# A minibinder along a strand edge of pseudouridine synthase

The binder covered an exposed strand edge on a pseudouridine synthase from the Patescibacteria group, together with the proline-bearing loop before that strand and the end of a nearby helix. This 63-residue minibinder paired its third strand with the target's edge and laid its first helix alongside. All structures and binding effects described here came from computation, not experiment.

Target sequence: MEEKAKIVYKDEDILVLNKKAGVVCTKEGRQNSETLEDWLIEKFEDNKIPRQGIVHRLDKGTSGLMVVARTTEARNKLLEIFRKREIKKVYLALIGGDLPEKGEVKVPIARSKYVFGKFAASEEGKEAETHFKIIKKYKHLDKVYSLIEINLMTGRTHQIRVHFSYLGWPLVGDLTYGGKELLGLKRPFLQAKKLEFGQPMTGKELSFESDLADDLQEVLDQL

Starting binder: MDEFDVLSDDGRRSARRVLEFLSRKGFPYRAELEDDPDGGVRLVLRLPEGGRILIFYLRRKKR

Predicted complex (target, then binder):
Amino acid sequence: MEEKAKIVYKDEDILVLNKKAGVVCTKEGRQNSETLEDWLIEKFEDNKIPRQGIVHRLDKGTSGLMVVARTTEARNKLLEIFRKREIKKVYLALIGGDLPEKGEVKVPIARSKYVFGKFAASEEGKEAETHFKIIKKYKHLDKVYSLIEINLMTGRTHQIRVHFSYLGWPLVGDLTYGGKELLGLKRPFLQAKKLEFGQPMTGKELSFESDLADDLQEVLDQL
Amino acid sequence: MDEFDVLSDDGRRSARRVLEFLSRKGFPYRAELEDDPDGGVRLVLRLPEGGRILIFYLRRKKR
């Protein structure tokens, strides 16, 4: 397992990466597994920036686009961009079921009081907002699956997975939140598909879109 | 009285499916229909205590 991500874009201030599924972004406590942070040190040497310039995370099982700072100043400006919601984050997901064509979920999220490592809808949680629309429906073995495009307005841990489980339509492959395996997929059918933001130092508008990861595409090809 | 008469058949089925699910979870929600500026109907679900809001965009019945 040599490659943790593909470099999509690089300039003096930032990197844009396409993270592979199965890669944890940053170390948590005593974990010894190789993380994206470790990979960045190997690839670019230790730049001594907190978390090697990682300013946002994708779940271990989520594939797709991330932006990483290469300087402390870029890191600070990217953090501000994320805080002000001046970044467009678009995900692609597959659910087992039929939803209304478009919707918004404004449901706070907190760490579960009952299950370690899980998150849940909670009135005492942090604000979380997810927008979605269906872009295609599939029928497979008398079941309906919906491919959905998701605009994230906030970035809470497991947000998409929690919100769709809360609605009763958990993501395909998301066993933790009640989704079912489909055609061998045992991770959430979830990819950070598009990322748009102003370059933190120059203000130039940047837009990136990734191809669907092979395992996700293989599921769609068989529906 | 069926407030959902303004919805297409698909819209009505979707609205009822969502409302049935939330009812089975035991959440006391308030449902309202609103006009969508883009020509459709918004189903707005507000759960008391804590500001949980769900919005679904549904198709209007054709005339």
């Amino acid at each position: 397992m040599e490659e943790k991500a593909k470099i999509v874009y690089k300039d003096e201030d930032i990197l844009v990466l396409n993270k592979k599924a199965g890669v944890v972004c940053t170390k948590e406590g005593r974990q010894n597994s190789e993380t994206l942070e470790d990979w960045l040190i190997e690839k670019f040497e230790d730049n001594k920036i907190p978390r090697q310039g990682i300013v946002h995370r994708l779940d271990k099982g989520t594939s797709g686009l991330m932006v990483v700072a290469r300087t402390t100043e870029a890191r600070n400006k990217l953090l501000e961009i994320f805080r002000k919601r001046e970044i467009k984050k678009v995900y692609l997901a597959l659910i087992g079921g039929d939803l209304p064509e478009k919707g918004e979920v404004k449901v706070p999220i907190a760490r579960s009081k009952y299950v370690f490592g899980k998150f849940a809808a909670s009135e005492e949680g942090k604000e979380a907002e997810t927008h979605f629309k269906i872009i295609k429906k599939y029928k497979h073995l008398d079941k309906v699956y919906s491919l959905i495009e998701i605009n994230l307005m906030t970035g809470r841990t497991h947000q998409i997975r929690v919100h769709f489980s809360y609605l009763g339509w958990p993501l395909v492959g998301d066993l933790t939140y009640g989704g079912k395996e489909l055609l061998g997929l045992k991770r959430p059918f979830l990819q950070a598909k598009k990322l748009e933001f102003g370059q933190p130092m120059t203000g130039k508008e940047l837009s990136f879109e990734s191809d669907l990861a092979d395992d996700l595409q293989e599921v769609l090809d068989q529906l | 009285m069926d407030e959902f008469d303004v919805l297409s058949d698909d819209g009505r089925r979707s609205a009822r499916r969502v409302l049935e699910f939330l009812s089975r979870k035991g959440f006391p929600y308030r449902a309202e229909l609103e006009d969508d500026p883009d020509g459709g109907v918004r189903l707005v679900l507000r759960l008391p205590e804590g500001g949980r809001i769900l919005i679904f965009y549904l198709r209007r019945k054709k005339r």

Each design was made from the best one so far, called the parent, and compared with it.

## The paired strand and its flanks

L54N with Y57H appeared to impair predicted binding severely. In the parent, binder Leu54 rested against target Val105, Tyr166 and Leu167, while binder Tyr57 lay along target Lys102 to Glu104 and hydrogen-bonded to Glu104. The mutant could not be placed reliably. A polar asparagine plausibly suited that hydrophobic patch poorly, though either mutation could have been responsible.

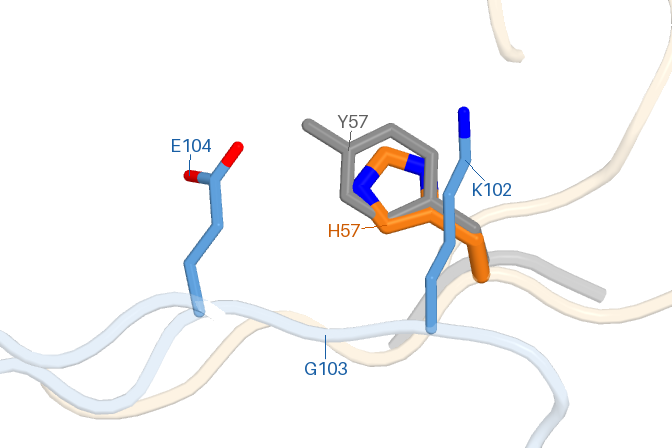
Y57H is shown with the old side chain in gray, the new in orange, and target Lys102, Gly103 and Glu104 in blue. In every panel, a dashed line is a polar contact in that particular model; the description keeps to bonds found in a majority of the models.

G50H with L54W rendered the binder far less potent in the prediction. Binder Gly50 had only grazed target Glu123, and again no dependable binding arrangement emerged. Tryptophan may have overfilled the leucine's site, or the loop may have missed glycine's flexibility.

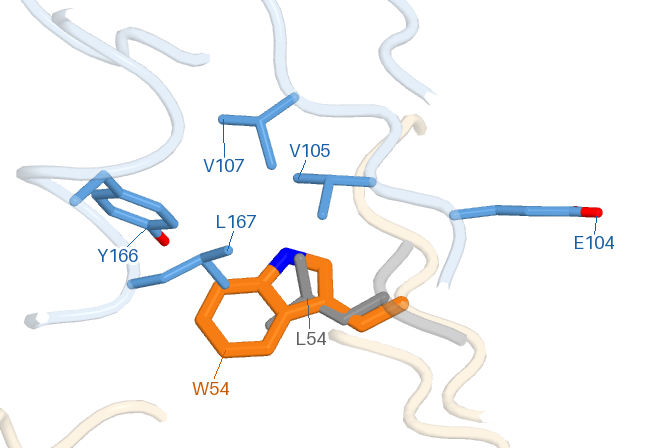
L54W is shown among target Val105, Val107, Tyr166 and Leu167.

For the F21Y and R52T design, predicted binding improved. Binder Tyr21 sat against target Leu167 and Gly168, as phenylalanine had. Binder Arg52 had touched target Val107 and hydrogen-bonded to Tyr166, whereas threonine merely brushed that area, and binder Lys25 and Leu54 also left Tyr166. These losses did not explain the gain. This design became the parent.

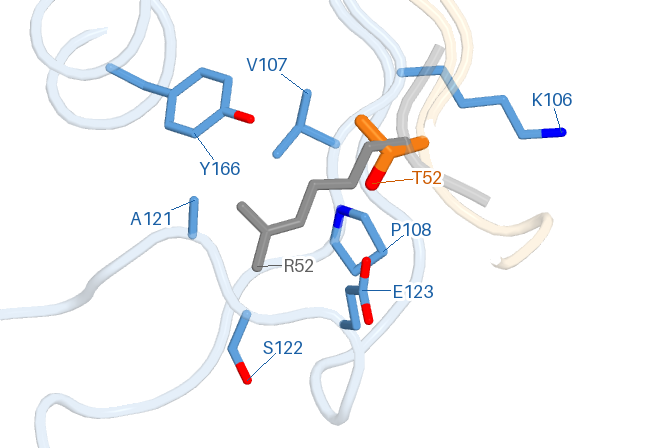
R52T is shown near target Lys106, Val107, Glu123 and Tyr166.

The S14T and L54F design fell far short of the parent in modelled binding. Binder Thr14 kept serine's contact with target Pro100, while Phe54 reached target Val107 and Tyr166 in addition to Val105 and Leu167. Touching more need not mean fitting better: every replacement of Leu54 had accompanied a large loss, suggesting a preference for leucine, although none was tested alone.

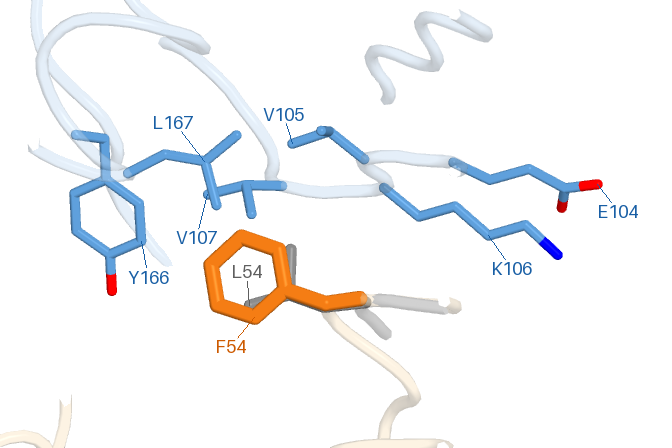
L54F is shown against target Val105, Val107, Tyr166 and Leu167.

## The helix facing target Trp169

The computed effect of R17K with E49D was unfavorable. Binder Lys17 leaned on target Trp169 as arginine had, and Asp49 lost glutamate's faint touch on target Glu123. Elsewhere, target Tyr166 gained binder Leu22 but lost its packing and hydrogen bond with binder Tyr29. Even mutations that preserved charge seemed able to shift the interface.

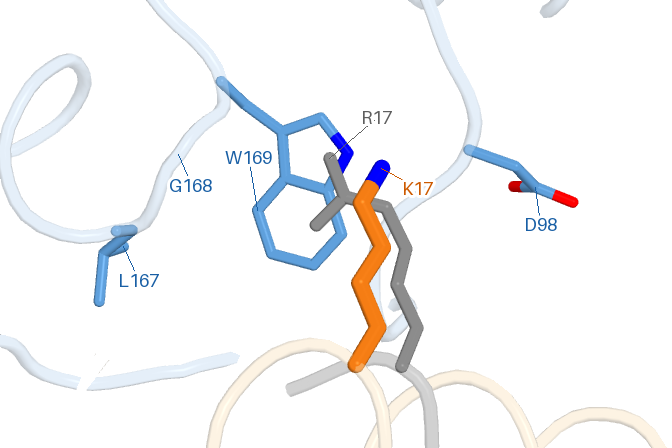
R17K is shown beside target Asp98, Leu167, Gly168 and Trp169.

V18Y with E49R appeared to weaken modelled binding. Binder Val18 had nestled against target Pro100 and Trp169, but tyrosine met Leu167 instead, perhaps being too large for the same spot. Binder Arg49 found no lasting partner, and Tyr29 again parted from target Tyr166.

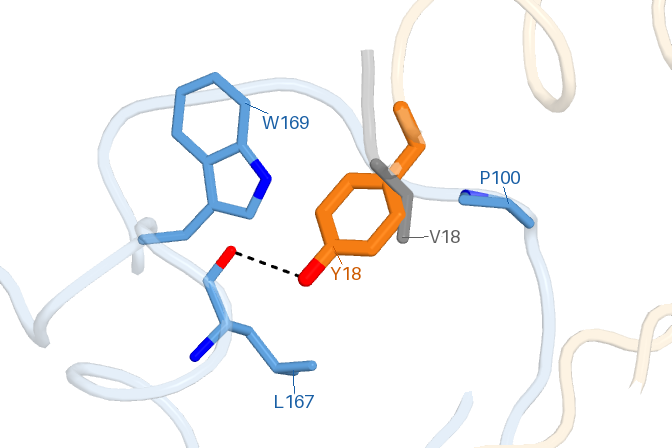
V18Y is shown with target Pro100, Leu167 and Trp169.

R17K with V18A was predicted to leave the binder less potent. Both new side chains still touched target Trp169, but the small alanine no longer reached Pro100. Binder Tyr29 lost target Tyr166, while binder Leu22 and Phe27 picked up target Tyr166 and Glu123, respectively. Valine may have been a useful middle size, though R17K confounded that reading.

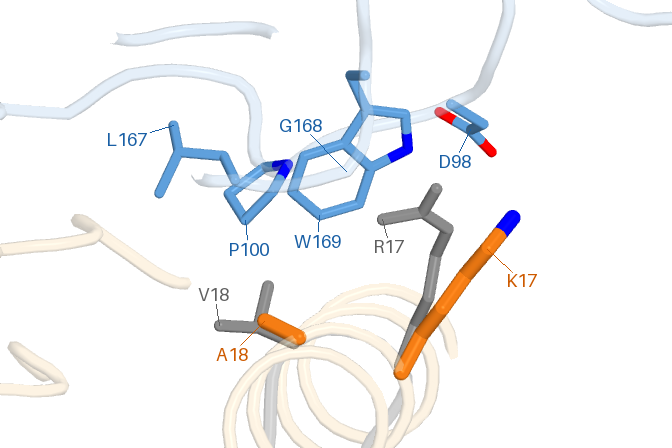
R17K and V18A are shown facing target Asp98, Pro100 and Trp169.

## The strand's ends and the loop by target Tyr166

For the Y29D and I53A design, computed binding deteriorated sharply. Binder Asp29 gave up tyrosine's packing and hydrogen bond with target Tyr166, and binder Phe56 slipped off target Leu167. Binder Ala53 retained the backbone hydrogen bond to target Lys106. The lost aromatic contact may have mattered, as may alanine's weaker tendency to form strands.

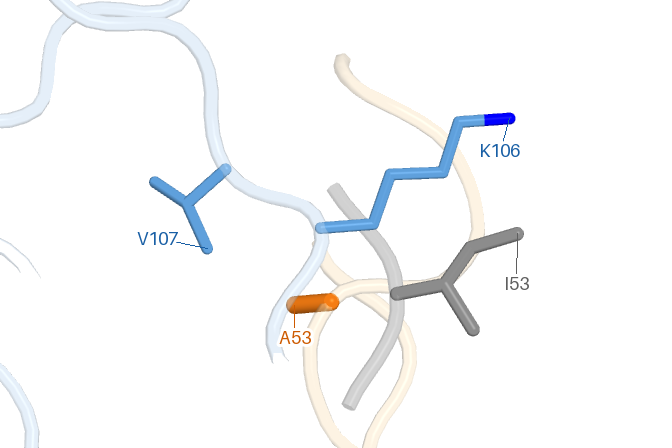
I53A is shown next to target Lys106 and Val107.

The F27W and Y57D design greatly underperformed the parent in predicted binding. Binder Trp27 kept contact with target Tyr166 and extended over Ala121, Ser122 and Glu123. Binder Asp57 held its backbone bond to target Lys102 and added a salt bridge there, but lost tyrosine's packing and hydrogen bond with Glu104. An exposed charge pair may have been poor compensation, especially with aspartate near an acidic target residue.

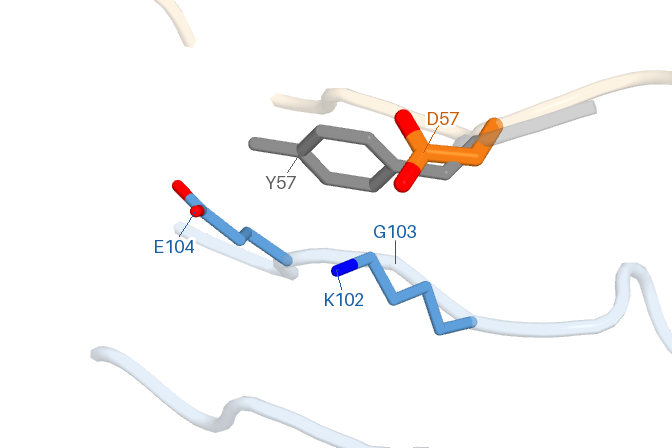
Y57D is shown alongside target Lys102, Gly103 and Glu104.

## Around target Pro100

The predicted effect of S14Y with L47R was favorable. Binder Ser14 had touched only target Pro100. Tyrosine spread across Asp98, Leu99 and Pro100, and hydrogen-bonded to Asp98, Lys137 and the Leu99 backbone. A ring with a polar tip suits such a mixed surface. Binder Arg47 only skimmed target Pro108 and Glu123, much as leucine had skimmed Glu123, making Tyr14 the likelier but unproven contributor. Binder Leu22, Thr52 and Phe56 also gained packing, while Tyr29 lost some. Both mutations joined F21Y and R52T in the new parent.

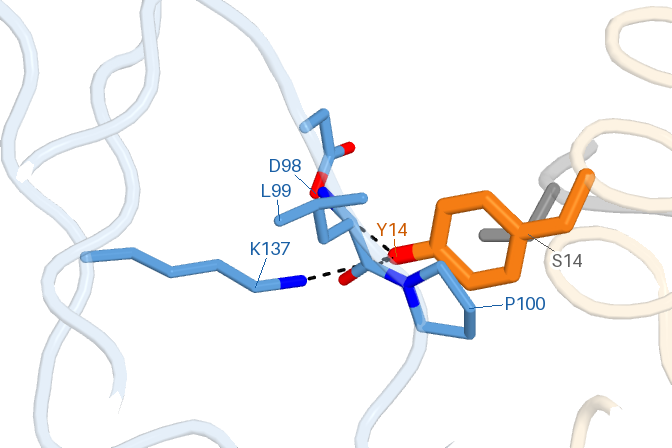
S14Y is shown with target Asp98, Leu99, Pro100 and Lys137.

F27W with L58F appeared to damage computed binding heavily. Binder Phe27 had hardly reached target Tyr166, whereas tryptophan covered it, Val107 and Ala121 to Glu123. Binder Phe58 stayed on target Pro100, and binder Arg59 gained a salt bridge to Glu101. However, binder Tyr14 lost its bond to the target Leu99 backbone, and Thr52 left target Lys106. The bulkier residue at 58 may have disturbed the fit around Pro100.

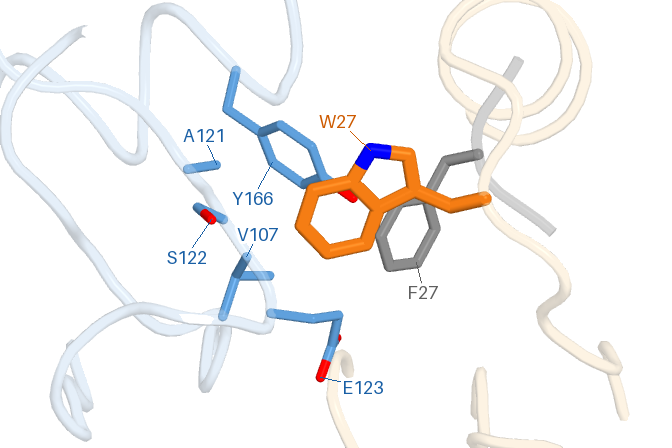
F27W is shown near target Val107, Ala121, Glu123 and Tyr166.

I55K with L58I lowered the binder's expected potency. Binder Lys55 preserved the backbone bond and packing with target Glu104, but formed no salt bridge despite the opposite charges. Binder Ile58 nearly lost target Pro100, and Thr52 again left target Lys106. With the phenylalanine result, this suggested that position 58 depended on leucine's shape as well as its hydrophobicity.

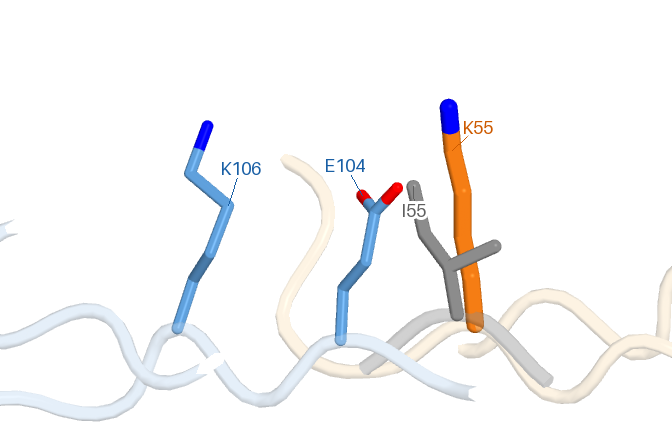
I55K is shown beside target Glu104 and Lys106.

## The rim near target Glu123

For the F27W and G50I design, predicted binding remained about the same. Binder Trp27 settled on target Ala121 and Tyr166. Binder Ile50 reached target Pro108 and Glu123, where glycine had made no stable contact, and Ile53 gained target Val107. The extra coverage brought no evident benefit, so the parent was retained.

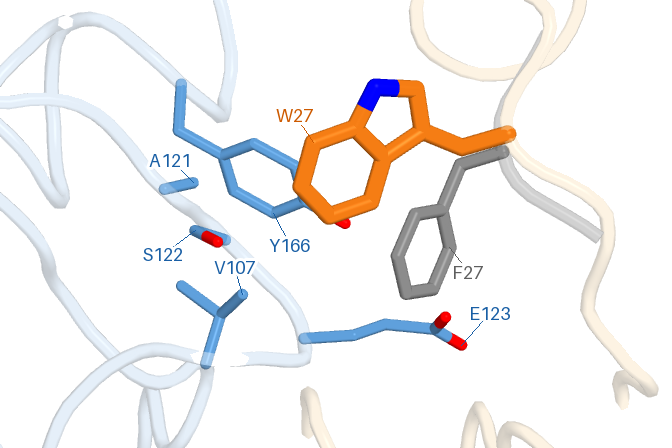
F27W is shown with target Ala121, Ser122, Glu123 and Tyr166.

The F27W and G40E design roughly matched the parent in modelled binding and was not carried forward. Binder Trp27 again covered target Val107, Ala121 to Glu123, and Tyr166, while neither residue at binder position 40 engaged the target. Tryptophan therefore looked about neutral, pointing to Y57D and L58F as the likelier causes of the earlier large losses.

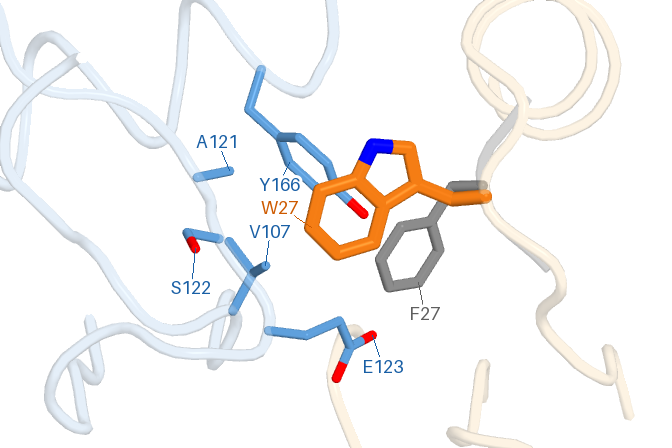
F27W is shown amid target Val107, Ser122, Glu123 and Tyr166.

## The two faces of the paired strand

The computed effect of Y14H with F56W was about neutral. Binder His14 kept the packing on target Asp98 to Pro100 without tyrosine's hydrogen bonds. Binder Trp56 held target Pro100 and Phe132, exchanging Trp169 for Gly103 and Leu167, while binder Arg17, Leu54 and Leu58 shed contacts. Either the tyrosine's bonds were dispensable or tryptophan offset their loss. The parent stayed.

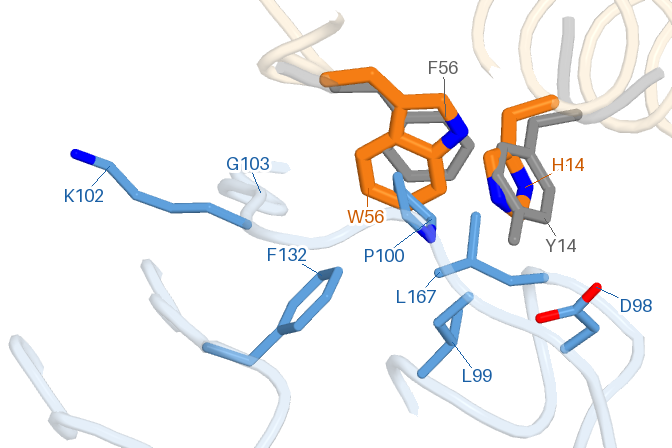
F56W and Y14H are shown with target Asp98, Pro100, Phe132 and Leu167.

I53Q with I55T appeared to leave predicted binding essentially unchanged, and neither was kept. Binder Gln53 and Thr55 maintained the backbone bonds to target Lys106 and Glu104, although threonine lost isoleucine's packing on Glu104. Binder Thr52 traded target Lys106 for a hydrogen bond to Glu123, and Leu58 left target Pro100. Positions 53 and 55 seemed to work mainly through their backbones.

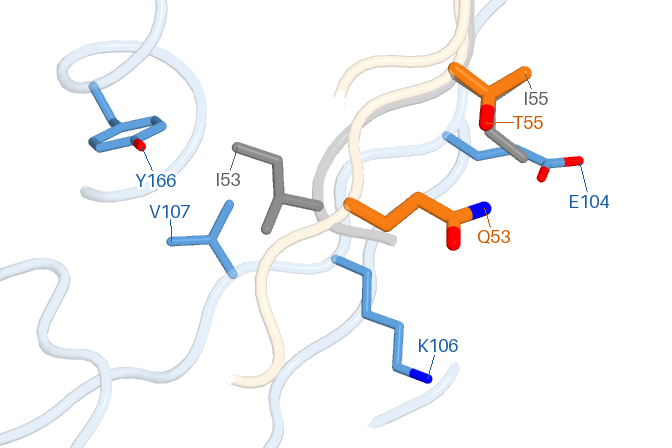
I53Q and I55T are shown along target Glu104, Lys106 and Val107.

## The whole interface

The best design carried S14Y, F21Y, L47R and R52T. It was predicted to bind far better than the starting binder, with a confidently modelled interface.

Final binder: MDEFDVLSDDGRRYARRVLEYLSRKGFPYRAELEDDPDGGVRLVLRRPEGGTILIFYLRRKKR

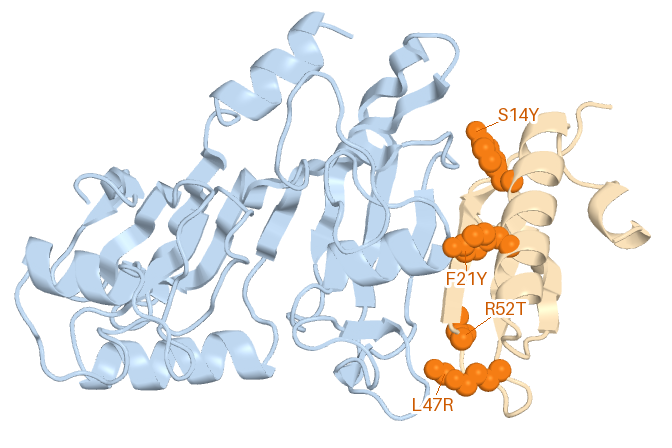
The final complex is shown with the target in pale blue, the binder in pale orange, and side chains that differ from the start as orange spheres.

The predictions favored a binder strand whose positions 53, 55 and 57 paired with the backbone of target Lys106, Glu104 and Lys102. Binder Leu54 supplied hydrophobic packing on target Val105 and Leu167, an aromatic at 56 met Pro100 and Phe132, Tyr57 engaged Glu104, and Leu58 rested on Pro100. On the binder helix, they favored a ring at 14 over target Asp98 to Pro100, arginine at 17 by Trp169, valine at 18, and tyrosine at 21 against Leu167 and Gly168.

Because mutations came in pairs, these preferences remained inferences. The predictions argued against replacing binder Leu54 or Leu58, resizing Val18, shortening Arg17 to lysine, or putting aspartate in place of Tyr57 or Tyr29. Added bulk near target Glu123 earned no clear predicted gain.